Biochemist: How does a binder cover exposed aromatic and methionine side chains while accommodating the lysines around them? That is the problem posed by this four helix bundle protein from a Saprospiraceae bacterium.

The target is: MNREAGRWKVKWEKGMVEMGEMGEKGGMRSGPDCMFTFQVDFHYLIMKKKHAFVKELKDRTKKNAINVILLLKAMGNSFDLKVIKYQLVKSATSVAANYRASCLARSQKEFHHKLCIVSEEIDETLFWLEIIKDLGPTYDKELMQRIVTESQEINRIIFKAKMKTRLNENNK

The starting minibinder is: MSRKLTKKEKKAALDVFLAMADEYVEVAPYIGSSDDDDDDDDLNFIRKSFAKFLREVMGFDDDQVEEVLSLVR

Here is the predicted structure of the unmutated complex.
């Protein structure tokens, strides 16, 4: 945060100086106060957009876990399936729970760690879904495809977030 | 009748675009983005905000805005 704030301020200050020169030549109807106001408004719009994304992803992870439970309720309960069902429900609900926990992180390092856990739980969820497919019980094929596709998309999102937080925490 | 922007005006506008892109990345950096299509959504958000900046802060007309936007594709 602090390292990034210093770089951000320098770039805005450079732009403000150059815009001031253009305003002196005419053609520009606003001065430095309008640029600063726009900068503040832009920061707010970024926060709003990113918070809406977090709210959406919390909902998506929760809904996906519920879809896993619904998929499994329609399947038989042989001994082998009971074990797989338990593991799959555990990993799928852990994705949602750990993502929500990551949003309460007190540092970039804690956030990154929580995202690593989410990533592991998504991979485990996909693994158990593959095991179910290979065993071939009767299941809702359309719901299975939705769960797999959504899990893969969530995995890509979490991977990108992990990379961003790793880079920001690298002091070297 | 729209005048063409000078090289200095284009450079100043591009410096602001880069600052806006960096701020977008740096504000709440732990909030992730989605797949490739959603990465385009991030760029479109920045470009839309930049076009608003060019119109409202710089006073550029539509032709001048399009001239600058063509540089940040």
């Amino acid at each position: 945060m602090n390292r990034e704030a210093g770089r951000w301020k320098v770039k805005w200050e450079k732009g403000m100086v150059e815009m001031g020169e253009m305003g002196e030549k005419g053609g520009m109807r606003s001065g430095p106060d309008c640029m600063f106001t726009f900068q503040v408004d832009f920061h707010y719009l970024i926060m709003k957009k990113k918070h809406a994304f977090v709210k959406e992803l919390k909902d998506r992870t929760k809904k996906n876990a519920i879809n896993v439970i619904l998929l499994l309720k329609a399947m038989g309960n042989s001994f082998d399936l009971k074990v797989i069902k338990y593991q799959l429900v555990k990993s799928a609900t852990s994705v949602a729970a750990n993502y929500r926990a990551s949003c309460l992180a007190r540092s970039q390092k804690e956030f990154h760690h929580k995202l690593c856990i989410v990533s592991e739980e998504i991979d485990e969820t996909l693994f158990w879904l593959e095991i179910i497919k290979d065993l071939g019980p009767t299941y809702d094929k359309e719901l299975m495809q939705r769960i797999v596709t959504e899990s893969q998309e969530i995995n890509r999102i979490i991977f990108k977030a992990k990379m961003k937080t790793r880079l920001n925490e690298n002091n070297k | 009748m729209s005048r063409k922007l000078t090289k200095k005006e284009k450079k100043a506008a591009l410096d602001v675009f880069l600052a806006m892109a960096d701020e977008y990345v740096e504000v709440a950096p732990y909030i992730g983005s989605s797949d490739d299509d959603d990465d385009d959504d991030d760029l479109n958000f920045i470009r839309k905000s930049f076009a608003k900046f060019l119109r409202e802060v710089m006073g550029f007309d539509d032709d001048q805005v399009e001239e600058v936007l063509s540089l940040v594709r």

Structural biologist: The structures and binding effects are all model predictions, so experiments might show otherwise.

Biochemist: Take binder Ala13 to Ser, Asp15 to Lys, Ala28 to Pro and Phe50 to Asp. Ala13 grazes target Met19, Asp15 lies near target Glu18, and the others lack steady target contacts.

Structural biologist: Predicted binding is greatly reduced, with no reliable pose. Proline in the first helix or aspartate in the second may destabilize the binder.

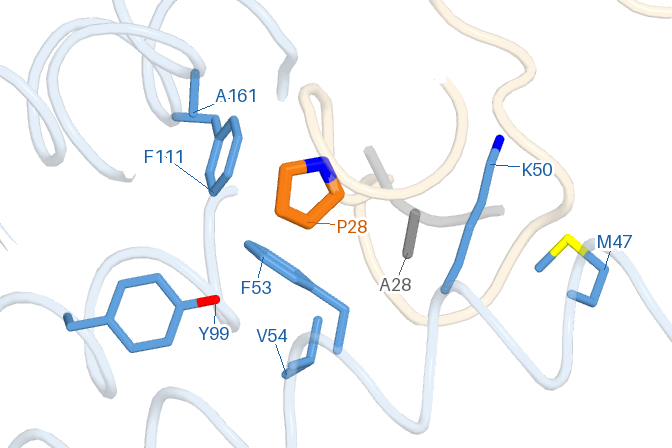
Ala28 to Pro (old side chain gray, new orange), with target Lys50, Phe53 and Phe111 in blue. Dashes in these pictures mark polar contacts in a single prediction; some don't hold up in repeat predictions, and the text doesn't count them.

Biochemist: What about Gly32 to Ala alone? This loop glycine brushes target Phe53 and Lys164.

Structural biologist: The mutant is predicted to bind more weakly. Its placement is uncertain, so contacts offer no explanation.

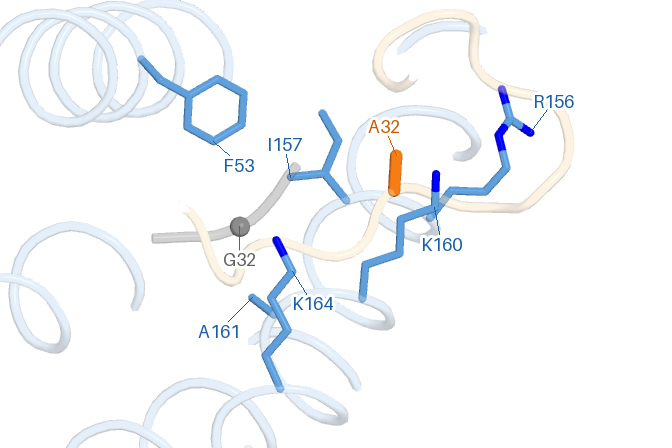
Gly32 to Ala, overlaid on the earlier pose, with target Phe53 and Lys164.

Biochemist: Lys8 to Arg, Glu23 to Ser, Asp35 to Asn and Phe45 to Val? Lys8 pairs with target Glu21, Glu23 hydrogen-bonds to target Trp12 and His43, Asp35 has a backbone hydrogen bond with target Lys160, and Phe45 covers target Phe42 and Ile46.

Structural biologist: A predicted loss, without a dependable pose. Smaller side chains at 23 and 45 may leave hydrophobic surface uncovered.

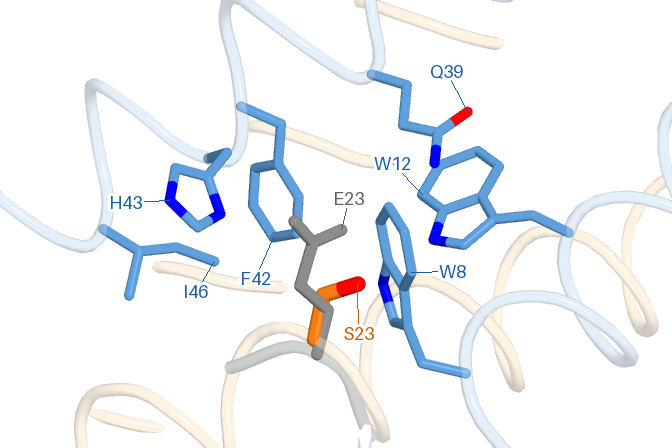
Glu23 to Ser, overlaid, with target Trp12 and His43.

Biochemist: Val27 to Ile and Tyr30 to Arg? These first-helix residues rest against target Ile46 and Phe111, respectively.

Structural biologist: The pair is predicted to be very damaging, and no clear complex emerges. Arginine may replace aromatic packing poorly, especially among the target's lysines.

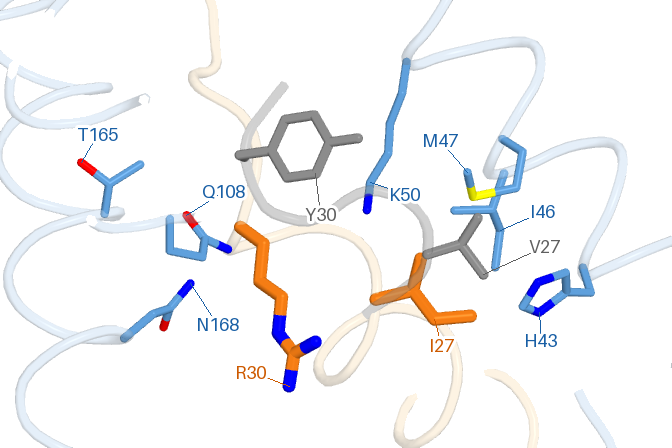
Val27 to Ile and Tyr30 to Arg, with target Ile46 and Lys50.

Biochemist: Ala12 to Lys and Glu23 to Ile? Ala12 nestles against target Glu18, Met19 and Met22, while Glu23 bonds to the target's tryptophan and histidine.

Structural biologist: Predicted binding falls steeply, leaving the pose unresolved. Isoleucine cannot make those side-chain hydrogen bonds, and lysine may be crowded.

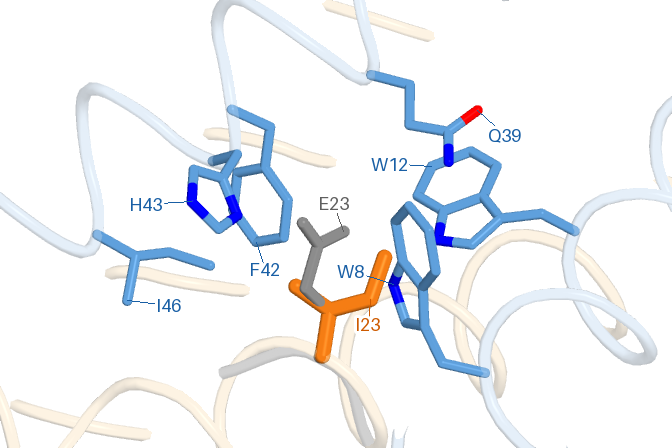
Glu23 to Ile, overlaid, with target Trp12 and His43.

Biochemist: And Val25 to Ala, a first-helix position without steady target contact?

Structural biologist: It is predicted to bind more tightly and becomes the current lead. Ala25 gains a backbone hydrogen bond with target Gln108, perhaps because a smaller side chain allows a closer approach.

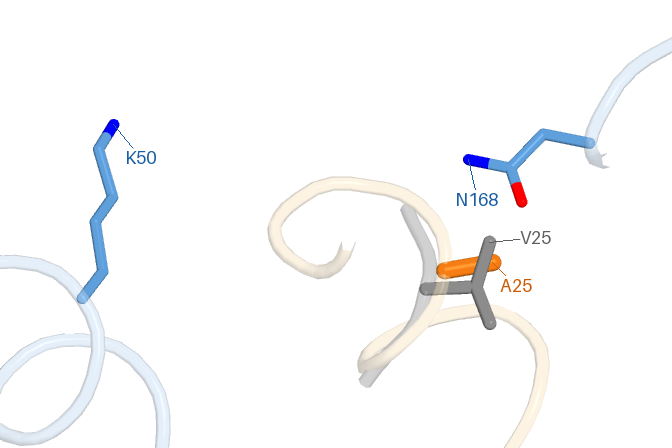
Val25 to Ala, with target Lys50 and Asn168.

Biochemist: On that background, Ala28 to Glu with Gly32 to Ala? Both positions skim target Lys164, and Gly32 also target Phe53.

Structural biologist: Predicted binding is improved, and both substitutions stay. Ala32 settles against target Lys160 and Ala161, while Glu28 only grazes target Lys164. Binder Asp39 gains a salt bridge to that lysine, and Ile31 trades a backbone hydrogen bond with it for packing against target Phe53. Contacts of Glu56 with target Ser30 and Met58 with target Met22 disappear. Since Ala32 alone is unfavorable in the starting design, its effect seems to depend on its neighbors.

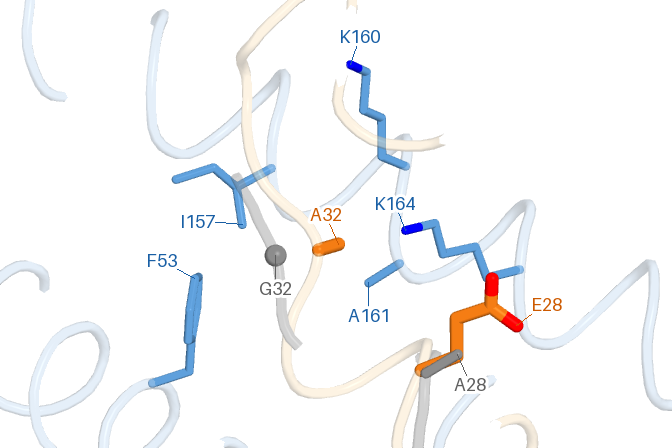
Gly32 to Ala and Ala28 to Glu, with target Lys160, Ala161 and Lys164.

Biochemist: Ala25 to Val with Ile31 to Val? Ala25 now has backbone hydrogen bonds with target Gln108 and Asn168, and Ile31 lies against target Lys49, Lys50 and Phe53.

Structural biologist: A large predicted loss, with no trustworthy placement. This reverses a favorable substitution, and shortening residue 31 probably sacrifices packing.

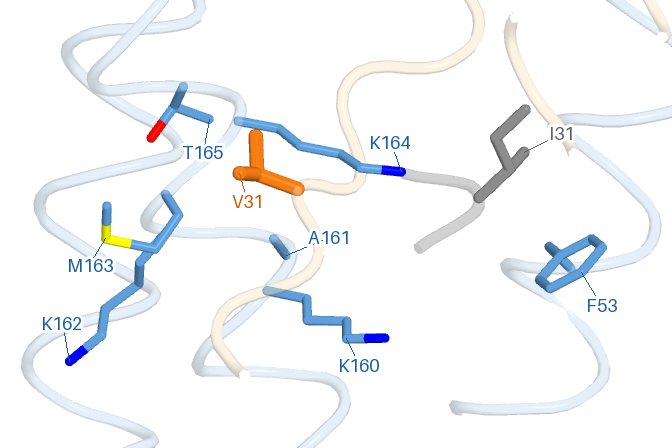
Ile31 to Val, overlaid, with target Phe53 and Lys164.

Biochemist: Ser34 to Ala, Asp41 to Glu, Ser49 to Gln and Met58 to Arg? Loop Ser34 lightly touches the target around Ile157. In the second helix, Asp41 has no steady partner, Ser49 meets target Phe42, and Met58 meets target Met19.

Structural biologist: Together they are predicted to be advantageous and join the current lead. Gln49 reaches target Leu45 as well as Phe42, while the other positions' contacts are unchanged. That longer reach may help, though it is not isolated.

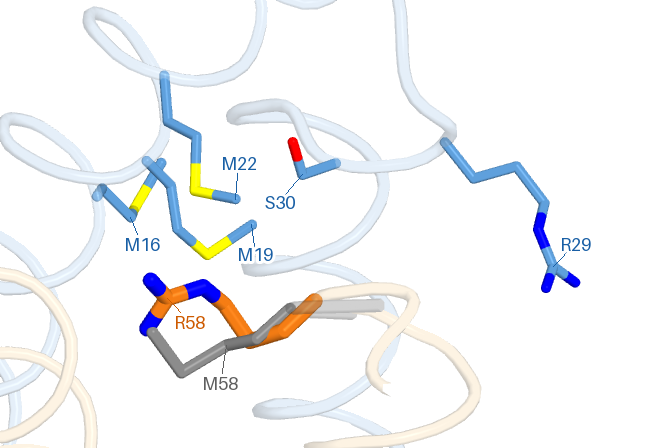
Met58 to Arg, with target Met19 and Met22.

Biochemist: Glu23 to Asp, Tyr24 to Asp, Ala34 to Val and Phe45 to Leu? Glu23 now hydrogen-bonds to target Trp8 and His43, Tyr24 and Phe45 both cover target Ile46, and Ala34 brushes target Ile157.

Structural biologist: This mutant is predicted to bind far more weakly and has no settled pose. Removing both rings probably strips cover from the hydrophobic patch.

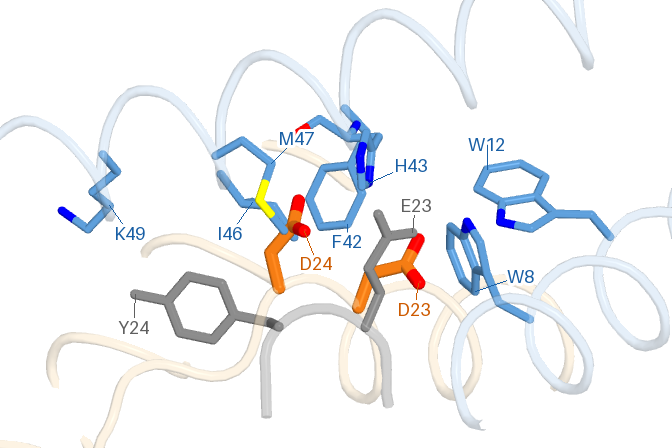
Glu23 to Asp and Tyr24 to Asp, overlaid, with target Trp8, His43 and Ile46.

Biochemist: Lys8 to Gly, Glu23 to Arg, Phe45 to Val and Phe60 to Leu? Lys8 grazes target Glu18, Glu23 has those same bonds, Phe45 meets target Leu45 and Ile46, and loop Phe60 lacks steady target contact.

Structural biologist: Predicted binding is sharply reduced, and the arrangement is uncertain. Arginine cannot accept hydrogen bonds as glutamate does, which may contribute.

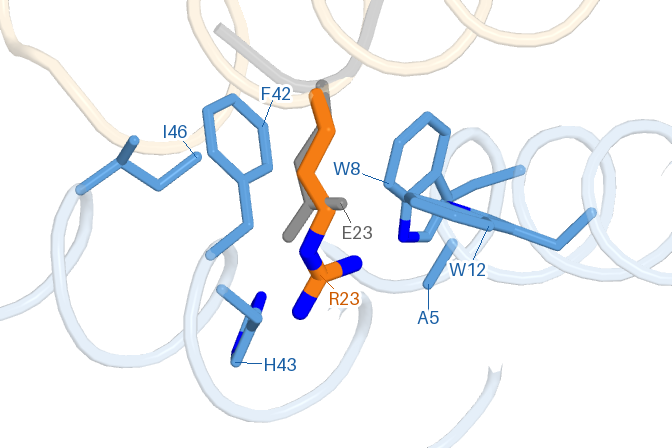
Glu23 to Arg, overlaid, with target Trp8 and His43.

Biochemist: Ala19 to Arg and Tyr24 to Phe? Ala19 tucks against target Trp8, Lys11 and Trp12, and Tyr24 against target Ile46 and Lys49.

Structural biologist: They are predicted to be strongly damaging. The binder shifts, Arg19 finds no steady partner, Phe24 meets target Trp8 and Ile46, and Glu23 loses its packing against that tryptophan. Arginine probably fits poorly in alanine's niche.

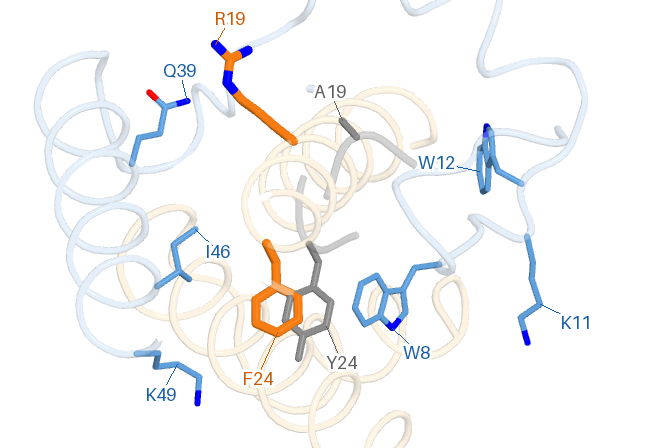
Ala19 to Arg and Tyr24 to Phe, with target Trp8, Trp12 and Ile46.

Biochemist: Asp39 to Leu alone? This second-helix aspartate forms a salt bridge with target Lys164.

Structural biologist: The predicted loss is large, with no convincing pose. Leucine cannot pair with lysine, so this single substitution suggests that the charge matters.

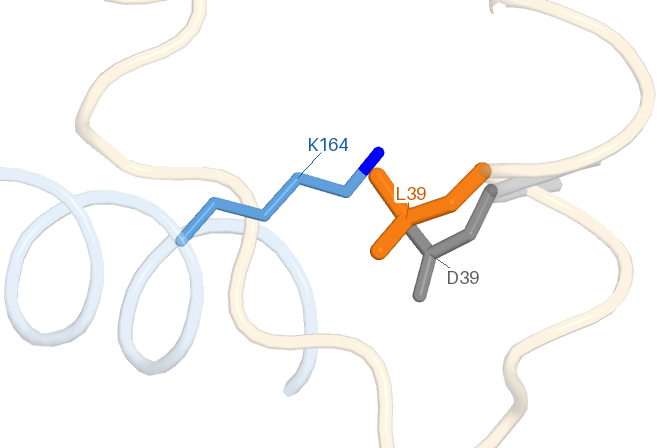
Asp39 to Leu, overlaid, with target Lys164.

Biochemist: Glu9 to Gln, Ala19 to Leu, Phe45 to Gln and Glu56 to Asp? Glu9 touches target Met22, Ala19 the target tryptophans, and Phe45 target Leu45 and Ile46. Glu56 has no steady partner.

Structural biologist: Predicted binding is much weaker. In a shifted pose, Leu19 keeps alanine's partners, Gln9 merely grazes target Glu24, and Gln45 disengages. Binder Asp38 also loses its salt bridge to target Lys164. Lost aromatic packing is one plausible cause.

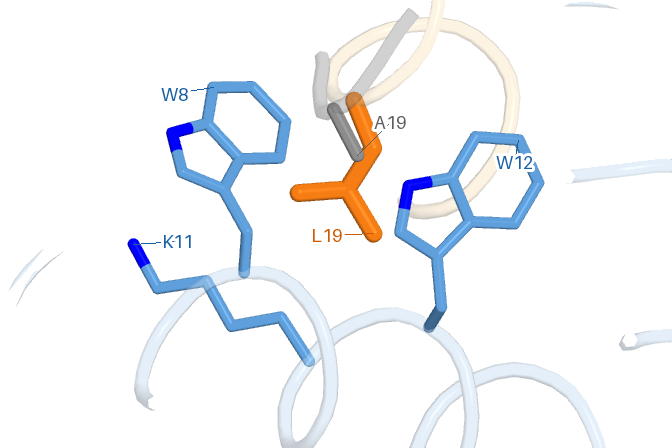
Ala19 to Leu, with target Trp8, Lys11 and Trp12.

Biochemist: Asp22 to Phe, Glu23 to Arg, Glu26 to Asp and Phe53 to Met? Asp22 pairs with target Lys11, Glu23 bonds to target Trp8 and His43, Glu26 has a backbone hydrogen bond with target Gln108, and Phe53 covers target Met19, Met35 and Phe38.

Structural biologist: A severe predicted loss, and the binder cannot be placed reliably. Disrupted polar pairing and reduced packing could both contribute.

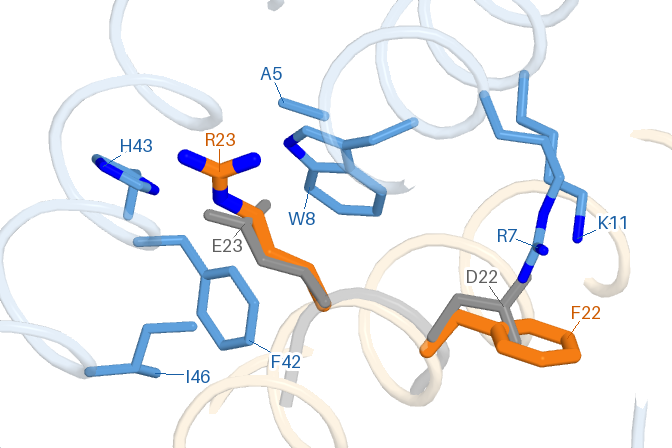
Glu23 to Arg and Asp22 to Phe, overlaid, with target Trp8, Lys11 and His43.

Biochemist: Glu23 to Met, Glu26 to Asp, Tyr30 to Phe and Gly59 to Asp? The glutamates have those same partners, Tyr30 meets target Lys50, Val54 and Phe111, and loop Gly59 skims target Met28.

Structural biologist: The mutant is predicted to bind much more weakly. Phe30 keeps its partners, and salt bridges form from Asp26 to target Arg166 and Lys172 and from Asp59 to target Arg29. However, the pose shifts, Met23 touches target Phe42 and His43 without hydrogen bonding, and binder Met20 leaves target Trp12. The new charge pairs apparently cannot compensate.

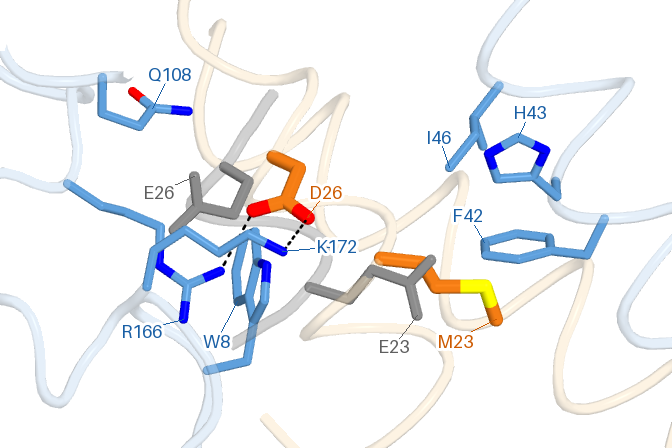
Glu23 to Met and Glu26 to Asp, with target His43, Arg166 and Lys172.

Biochemist: Ala12 to Val and Glu26 to Met? Ala12 touches target Glu18, and Glu26 sits near target Glu4 besides bonding to target Gln108.

Structural biologist: Predicted binding is essentially unchanged, so the current lead stands. Val12 keeps the packing and Met26 the backbone bond. Removing the like-charge pairing brings no evident net benefit.

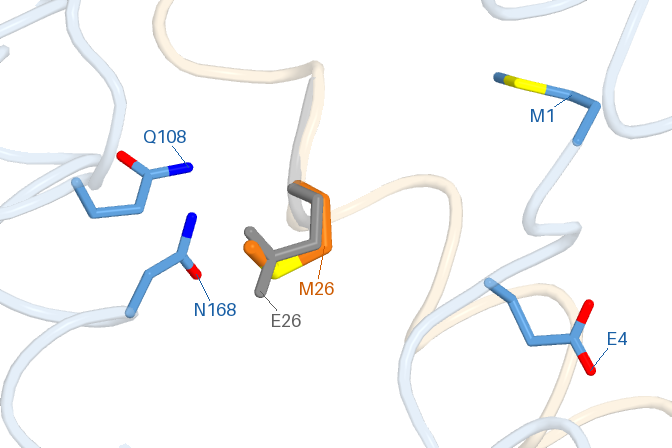
Glu26 to Met, with target Glu4 and Gln108.

Biochemist: Glu23 to Asp, Ile31 to Met, Ala34 to Ser and Val57 to Ala? Glu23 bonds to target Trp8 and His43, Ile31 meets target Phe53, Ala34 brushes target Ile157, and Val57 covers target Cys34, Met35 and Phe38.

Structural biologist: These are predicted to be highly damaging, leaving no clear pose. Aspartate may be too short for the hydrogen bonds, and Ala57 may leave a gap.

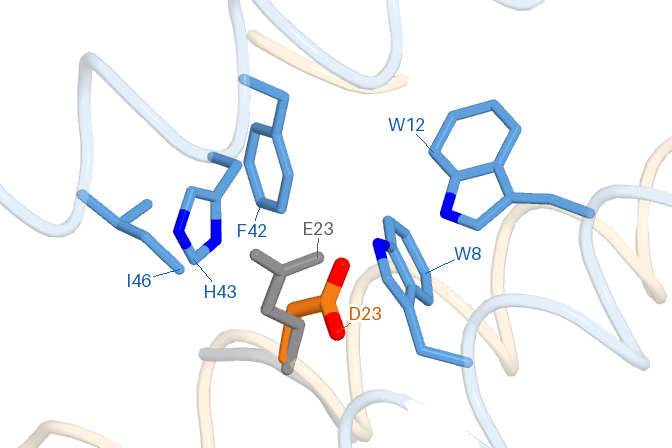
Glu23 to Asp, overlaid, with target Trp8 and His43.

Biochemist: Which design is best overall?

Structural biologist: The one carrying Val25 to Ala, Ala28 to Glu, Gly32 to Ala, Ser34 to Ala, Asp41 to Glu, Ser49 to Gln and Met58 to Arg. It is predicted to bind far more tightly than the start, with a confidently modelled interface.

Its sequence is: MSRKLTKKEKKAALDVFLAMADEYAEVEPYIASADDDDDDEDLNFIRKQFAKFLREVRGFDDDQVEEVLSLVR

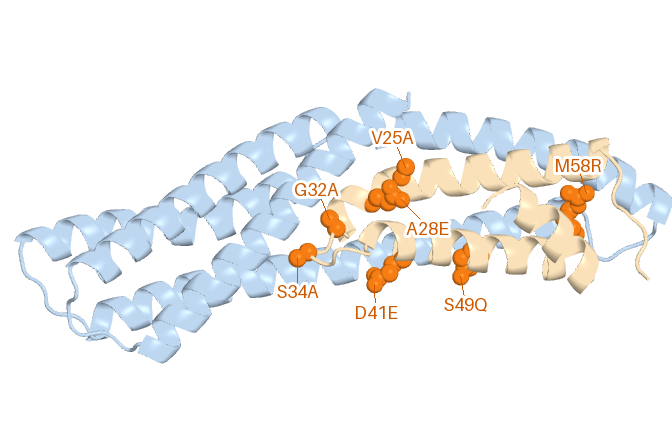
The final complex, target pale blue and binder pale orange, with substituted side chains as orange spheres.

Biochemist: So what does this target want?

Structural biologist: The predictions favor a hydrophobic face bordered by acids. Binder Ala19 and Met20 cover the target tryptophans, Tyr24 and Phe45 cover target Ile46, Tyr30 and Ile31 meet target Phe111 and Phe53, and binder Phe53 and Val57 cover target Met35 and Phe38. Within that face, they favor glutamate at 23, reaching target Trp8 and His43. Every mutant replacing it shows a predicted loss, although none changes it alone.

Single substitutions support a small residue at 25 and an acid at 39, which joins binder Asp38 and Asp42 around target Lys164. The predictions argue against removing that charge and, less directly, against shrinking the hydrophobic side chains or putting arginine at 19, 23 or 30.